User: The target is a VOC domain-containing protein.

Target sequence: MSTTRSIESVQLSFLSHRQDAVREFYRRVIGLQEIPGAGGERLRFALGEATLSLSPVEEVSRGVRPEYLAIKASAYDDILARLRLAGHHPVCSLPDSLPRVMYVKDPSGNQLAILD

Starting minibinder: RRRYIYILKNEDDDDPDYYPVVIPDEEEGRVYFLLVPREYFRELLEFLEEIEEEDEEDLSDEELLEKIEDYFKDNKDYYVYVLERDIIDLDNN

In silico complex, binder last:
């Protein structure tokens, strides 16, 4: 396993009382493999060759910027369908745009751009 | 090919004072998020339509960002806040 990866970790925060919703969002809706053994209430997922780590916070003040994540996925259409089935409302690029992009917030307000 | 993506506010959201606009740059492996204050969002959309109507071909993503930044600086005395994120490929082995 590589000892140093400067872009291999993405850090997000989530509202601690929404841990189950956030886990379900990334594991089942986006379709990421959860990495066990994160300790405490932290969540970790495989994100291609990177790691997505989410740390709990008690509240997000109005001065705190939402975090942003950009991912590319060949499963774009499946993810879009799962998002809609789960009650999310992604905003999609125009049909003739290349790449196709959808924008959606996770249950704690983190902002995702998902590219085809 | 079209390189611009504009993200409109979802009216169901409790939006903050700004809207993110997403401009992907796949050749550089990055996405630009422009944080545009709510009061300027419609003007940005109109400006982008003007650029498209003027048939400005072959703009790089950096040139487009510069035009947007210059527009707001020159016309609104406002500096657009830009966030850059690397695109993480989920299908990378």
């Amino acid at each position: 396993m590589s000892t140093t990866r400067s872009i291999e970790s993405v850090q997000l925060s989530f509202l601690s009382h929404r841990q189950d919703a956030v886990r379900e969002f990334y594991r089942r809706v986006i379709g990421l493999q959860e990495i066990p053994g994160a300790g405490g209430e932290r969540l970790r997922f495989a994100l291609g060759e990177a790691t997505l780590s989410l740390s709990p916070v008690e509240e997000v003040s109005r001065g705190v910027r939402p975090e942003y994540l950009a991912i590319k996925a060949s499963a774009y259409d499946d993810i879009l369908a799962r998002l809609r089935l789960a009650g999310h409302h992604p905003v999609c690029s125009l049909p003739d745009s290349l790449p196709r992009v959808m924008y959606v917030k996770d249950p704690s307000g983190n902002q995702l751009a998902i590219l085809d | 090919r079209r390189r611009y993506i504009y993200i409109l506010k979802n009216e169901d959201d409790d939006d903050p004072d700004y809207y993110p606009v997403v401009i992907p740059d796949e050749e550089e492996g990055r996405v630009y998020f422009l944080l545009v204050p709510r009061e300027y969002f419609r003007e940005l959309l109109e400006f982008l339509e003007e650029i498209e109507e003027e048939d400005e071909e072959d703009l790089s993503d950096e040139e487009l960002l510069e035009k947007i930044e210059d527009y707001f600086k020159d016309n609104k005395d406002y500096y657009v806040y830009v966030l850059e994120r690397d695109i993480i490929d989920l299908d990378n082995n």

Reply: All structures and outcomes here are computed rather than measured, with each mutation's effect inferred from the modelled interface.

User: What does R85H do to the binder?

Reply: Predicted affinity decreases. R85, on the binder's fourth strand, lies against target Y68 and hydrogen-bonds to its backbone. Histidine keeps the contact but not the bond, and binder V31 loses target A70 and L115, although binder P24 picks up L115. The starting design remains the incumbent.

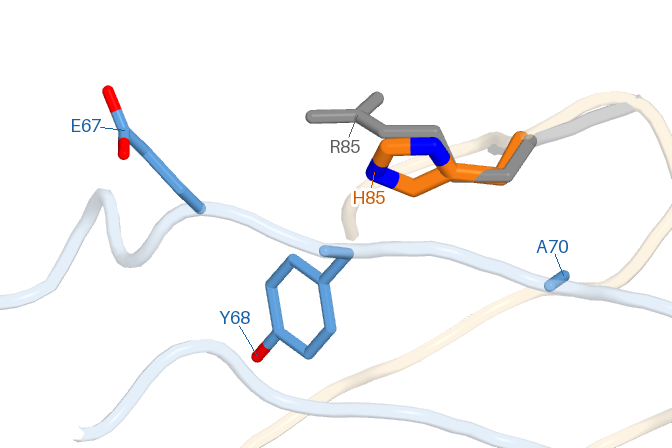
R85H near target E67, Y68 and A70, with the old side chain gray, the new one orange and the target's residues blue. Here and below, any dashes link polar atoms that lie close in one sampled model; only those that persist from model to model count as bonds in the text.

User: And I5F/R85M?

Reply: This mutant is predicted to weaken binding, so it is dropped. Position 5, on the first strand, has no stable target contact with either residue. M85 trades the hydrogen bond for wider contact with target Y68, L69 and A70. Binder L35 gains target V64, but binder V31 again loses target A70 and L115. Either mutation could be responsible.

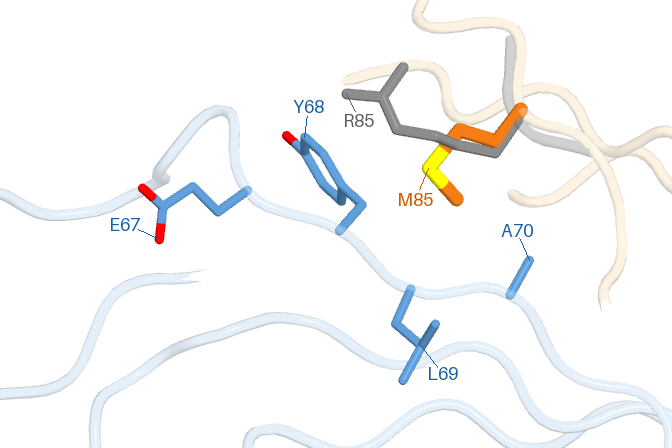
R85M beside target E67, Y68, L69 and A70.

User: What about E26R/F33L?

Reply: The calculation disfavors it, and the incumbent stays. Binder E26, in a loop, forms a salt bridge with target K72 and touches P99. Arginine, charged like the lysine, keeps neither contact. On the third strand, leucine holds target Y68 but exchanges A113 for Y103, while binder V31 loses target L115. The cost cannot be divided between the mutations.

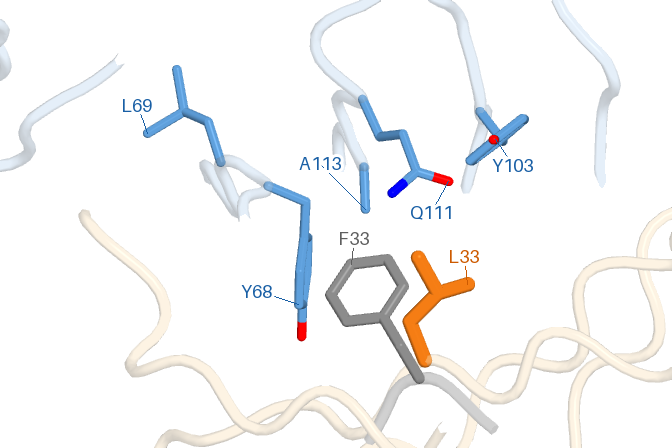
F33L among target Y68, L69, Y103, Q111 and A113.

User: How does L83V/R85V fare?

Reply: Predicted affinity increases, making this the incumbent. Both fourth-strand valines touch target Y68, and V85 also reaches L69 and A70, without arginine's hydrogen bond. Binder F33, I88 and D89 gain target Y103, V10 and K72, respectively. Methionine at 85 reaches the same residues in a disfavored mutant, so coverage alone is no explanation. Valine's compact shape and preference for strands may help.

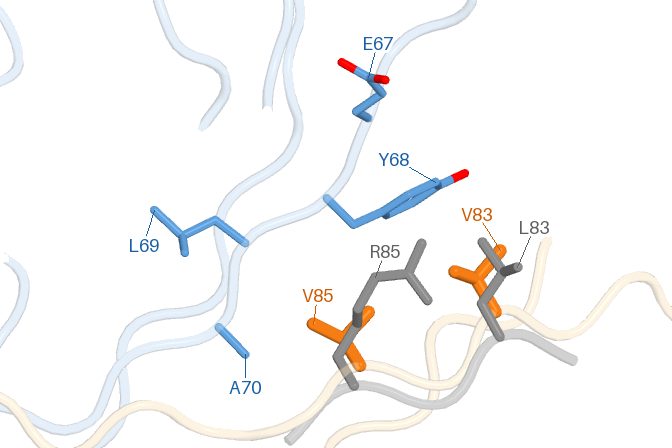
L83V and R85V with target E67, Y68, L69 and A70.

User: What happens with P20M/P24V?

Reply: The pair is expected to enhance affinity and is carried forward. On the second strand, M20 keeps proline's contact with target Y103, while position 24 shifts from target P99 to L115. Binder Y4 gains target L98 and P99, though binder V31, F33 and V85 lose target L115, Y103 and L69, respectively. Proline lacks a backbone NH, so replacing both plausibly makes a more regular strand.

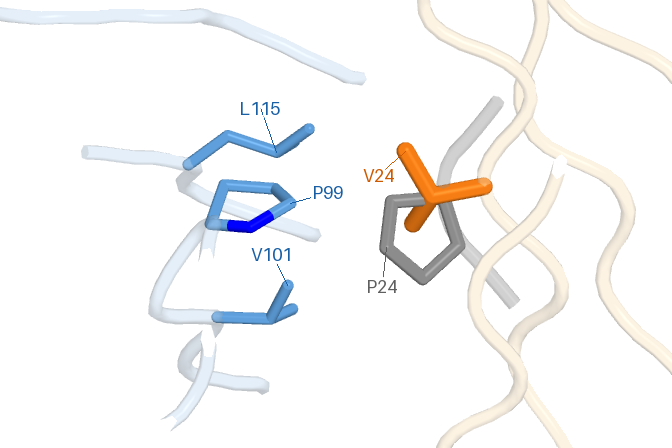
P24V near target P99, V101 and L115.

User: Suppose the binder takes F33L/D89H.

Reply: That is predicted to be damaging and is not kept. L33 retains target Y68 but loses A113, while loop residue 89 still touches target K72. Other contacts reshuffle, including binder Y4 losing target L98 and binder E26 losing target P99. Both mutants containing F33L are disfavored, which suggests the larger aromatic ring spans this patch better, though neither isolates it.

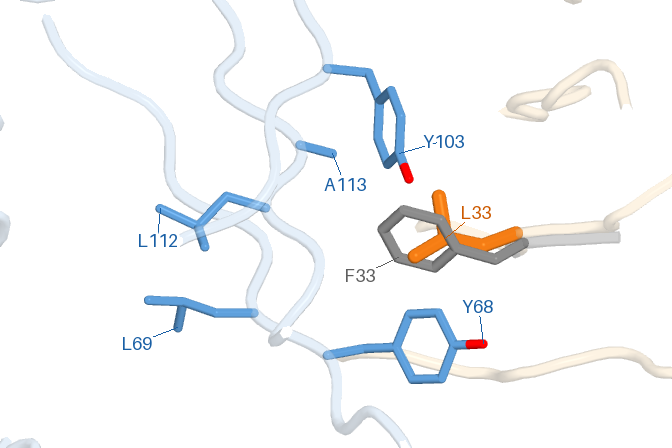
F33L with target Y68, L69, Y103, L112 and A113.

User: What does D14W/Y81L do?

Reply: Predicted affinity is essentially unchanged, so the incumbent stands. Both are loop positions. Tryptophan rests against target K105, which aspartate only grazes. Y81 skims target R65 and Y68, and leucine skims just Y68. An added contact at the edge need not bring a gain.

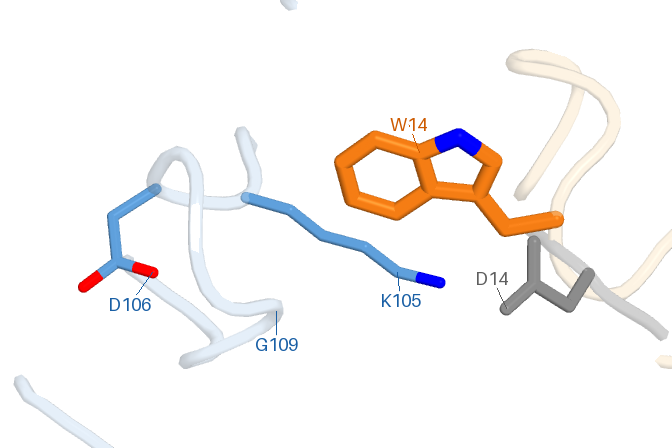
D14W near target K105, D106 and G109.

User: And E26D/V83S?

Reply: It is predicted to be tolerated, without displacing the incumbent. The shorter D26 only brushes target K72, giving up the salt bridge and the P99 contact, while S83 still touches target Y68. The salt bridge therefore looks dispensable, at least in this pairing.

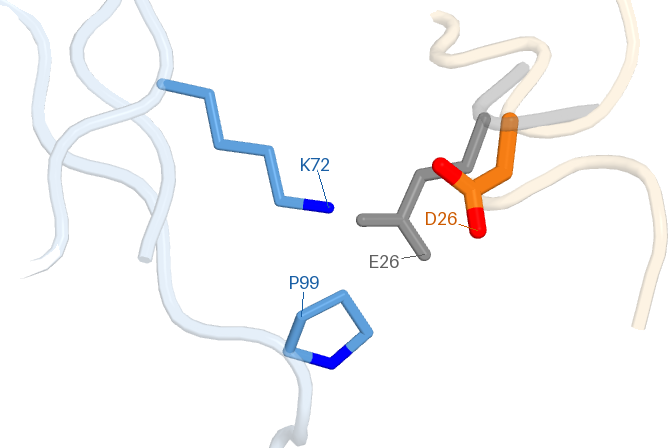
E26D beside target K72 and P99.

User: How about K9M/D14N?

Reply: The calculation sees little difference, and neither mutation is kept. In the binder's loop, K9 grazes target V91, and methionine grazes V91 and Y103. N14 loses aspartate's faint contact with target K105. Such marginal contacts probably contribute little.

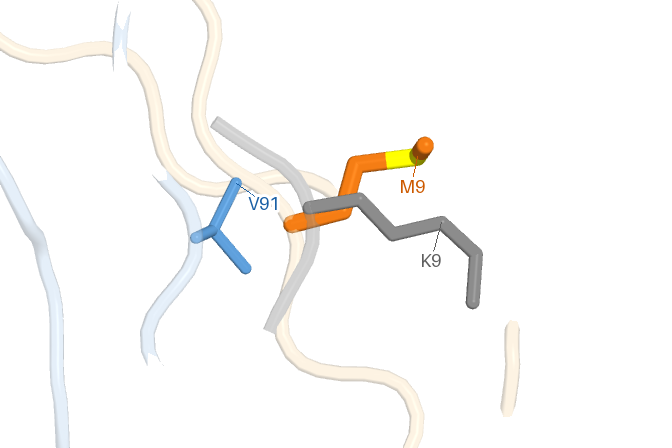
K9M next to target V91.

User: What comes of D89Y/N93T?

Reply: Expected affinity holds about level, as does the incumbent's place. Tyrosine lies against target K72 as aspartate does, so that contact needs no negative charge. At the binder's C-terminus, threonine loses a glancing contact with target E49. Binder Y4 loses target L98 and binder E26 loses target P99, at no evident net cost.

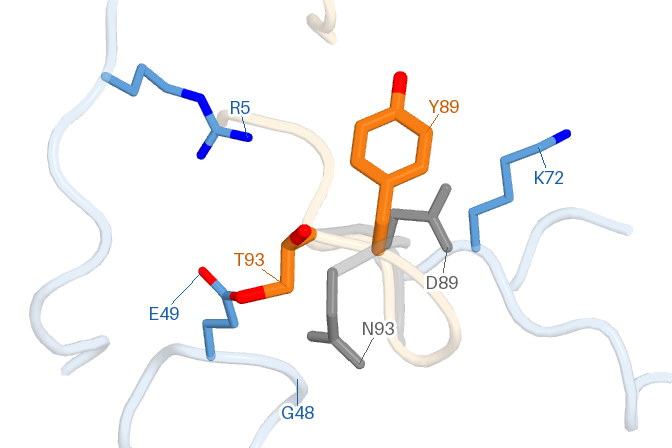
D89Y and N93T with target R5, G48, E49 and K72.

User: And D89E alone?

Reply: It is predicted to be neutral and is not adopted. Glutamate preserves both the charge and the contact with target K72, and its extra length adds nothing apparent.

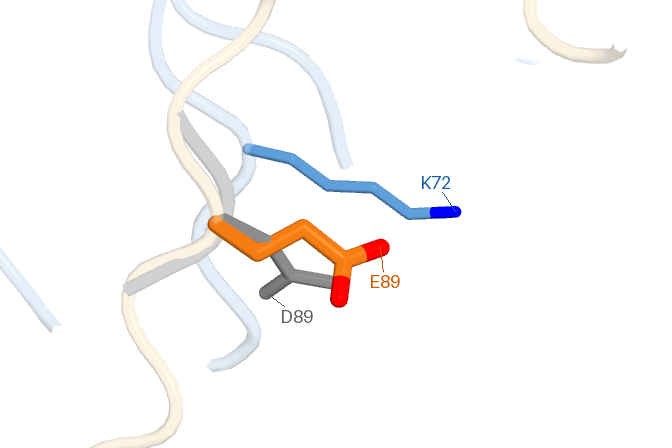
D89E beside target K72.

User: What does Y6F/Y81F do?

Reply: Predicted binding hardly moves, so the incumbent stays. On the first strand, Y6 touches target S93 and V101 and hydrogen-bonds to the backbone of target P99. Phenylalanine keeps the packing without the bond, suggesting that the hydroxyl is expendable. F81 only skims target Y68, and binder V85 regains target L69.

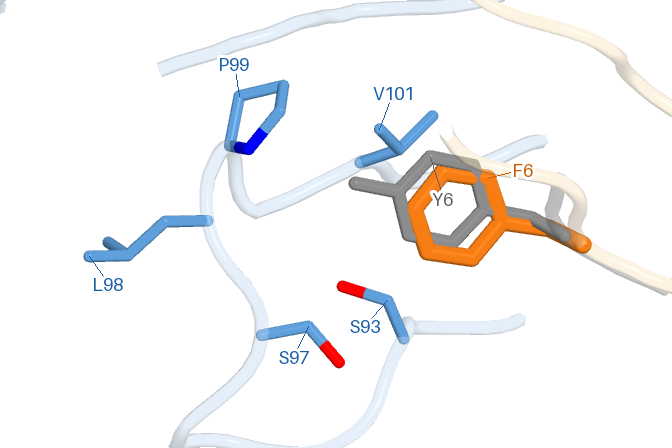
Y6F among target S93, S97, L98, P99 and V101.

User: What about Y6I/V31Y?

Reply: Predicted affinity decreases sharply, and the mutant is dropped. I6 touches target P99 but loses S93, V101 and the hydrogen bond. On the third strand, Y31 meets target L115 instead of A70. Binder E26 loses target K72 and P99, and binder Y4 loses target L98, despite new contacts from binder L8 and I87. Losing the ring at 6, crowding at 31, or both may be to blame.

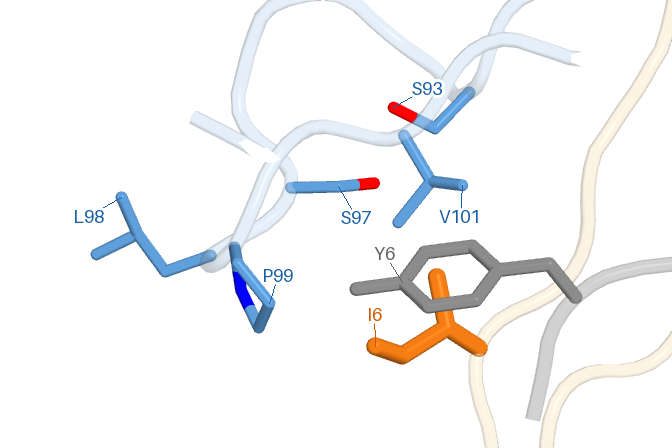
Y6I among target S93, S97, L98, P99 and V101.

User: How does V83L/D89E fare?

Reply: It is expected to reduce affinity greatly and is not kept. L83 still touches target Y68 and E89 still touches target K72, but binder D91 loses its hydrogen bonds and packing with target S74. Since D89E alone is neutral, suspicion falls on V83L or the combination. The local contacts do not explain the size of the drop.

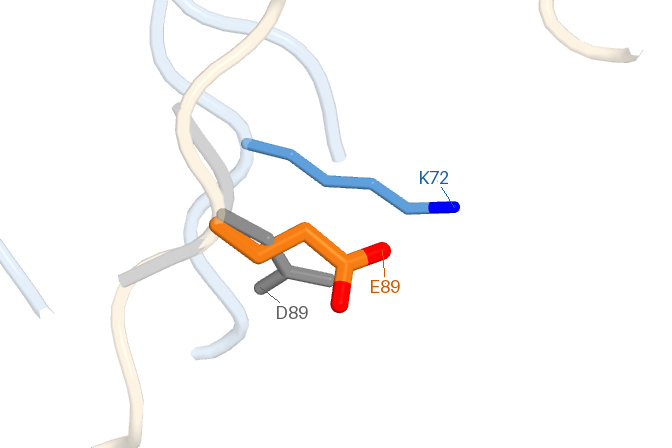
D89E next to target K72.

User: And V31I/L90S?

Reply: The calculation strongly disfavors it, leaving the incumbent in place. I31 keeps target A70. In the binder's C-terminal loop, L90 nestles among target L32, L47, I71 and A73. Serine loses all that packing, though it keeps the backbone pairing with target K72 and adds hydrogen bonds, including one to target G48. Binder E26 and D89 also lose target K72. Emptying a hydrophobic pocket is the likeliest cause, though L90S is not isolated.

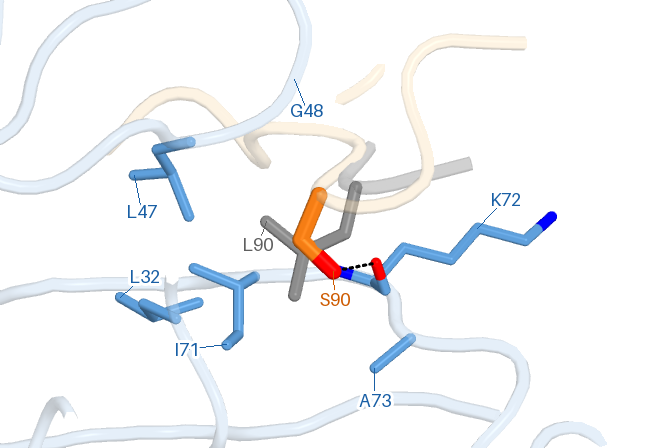
L90S with target L32, L47, G48, I71, K72 and A73.

User: What does L8F do?

Reply: It is predicted to strengthen binding and becomes the incumbent. On the first strand, leucine touches target V91 and Y103, and phenylalanine extends this to C92 and V101. Salt bridges also appear between binder D12 and target K105, and between binder D86 and target R5. This single mutation earns the credit, probably because a broad ring covers the largely hydrophobic patch more fully.

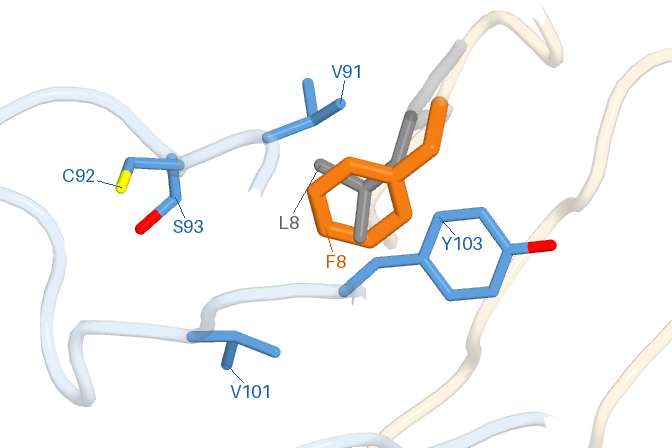
L8F against target V91, C92, S93, V101 and Y103.

User: What about V31A/D86P?

Reply: The pair is predicted to be tolerated but brings no gain, so it is not kept. A31 only grazes target A70. On the fourth strand, P86 gives up the salt bridge with target R5 and the contact with I7, merely brushing target E8 and A70. Binder I88 exchanges target I7 for A50. This salt bridge also appears dispensable.

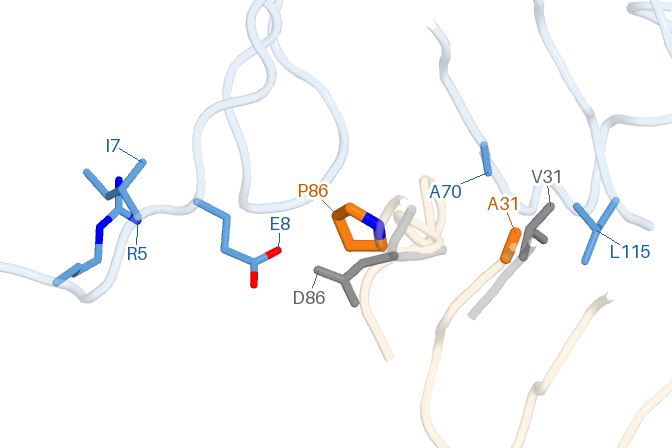
V31A and D86P with target R5, I7, E8, A70 and L115.

User: Which design is best overall?

Reply: The one carrying L8F/P20M/P24V/L83V/R85V. Its predicted affinity is far above the starting design's, and its interface is modelled with confidence.

Final sequence: RRRYIYIFKNEDDDDPDYYMVVIVDEEEGRVYFLLVPREYFRELLEFLEEIEEEDEEDLSDEELLEKIEDYFKDNKDYYVYVVEVDIIDLDNN

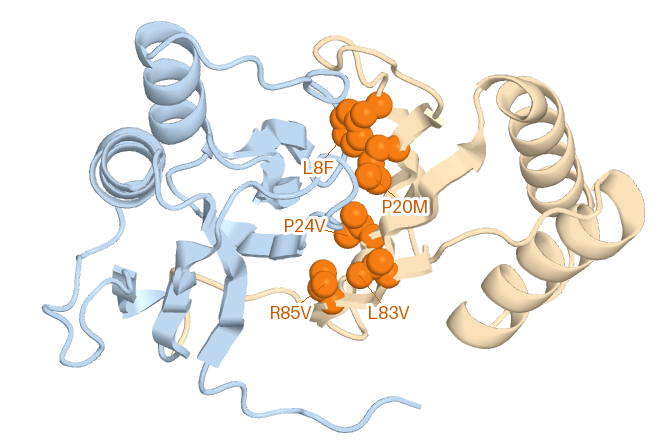
The final complex, with the target pale blue, the binder pale orange and side chains that differ from the start as orange spheres.

User: What does this target want from a binder?

Reply: The predictions favor hydrophobic side chains fitted to its strands. Binder F8 covers target V91, C92, V101 and Y103, beside an aromatic ring at binder position 6, either tyrosine or phenylalanine. Binder M20 and V24, favored together over prolines, meet target Y103 and L115. Binder F33 spans target Y68 and A113, and compact valines at binder 83 and 85 also rest on Y68. Binder I88 and L90 pair their backbones with the target's A70 to K72 stretch, with L90 filling the pocket of target L32, L47, I71 and A73, while binder D91 hydrogen-bonds to target S74.

The binder's salt bridges at 26 and 86 seem optional, and its positions 9, 14, 81, 89 and 93 accept some variety. The calculation disfavors histidine at binder 85. With less certainty, because they come in pairs, it also argues against serine at 90, isoleucine at 6, tyrosine at 31, arginine at 26, and leucine at 33 or 83.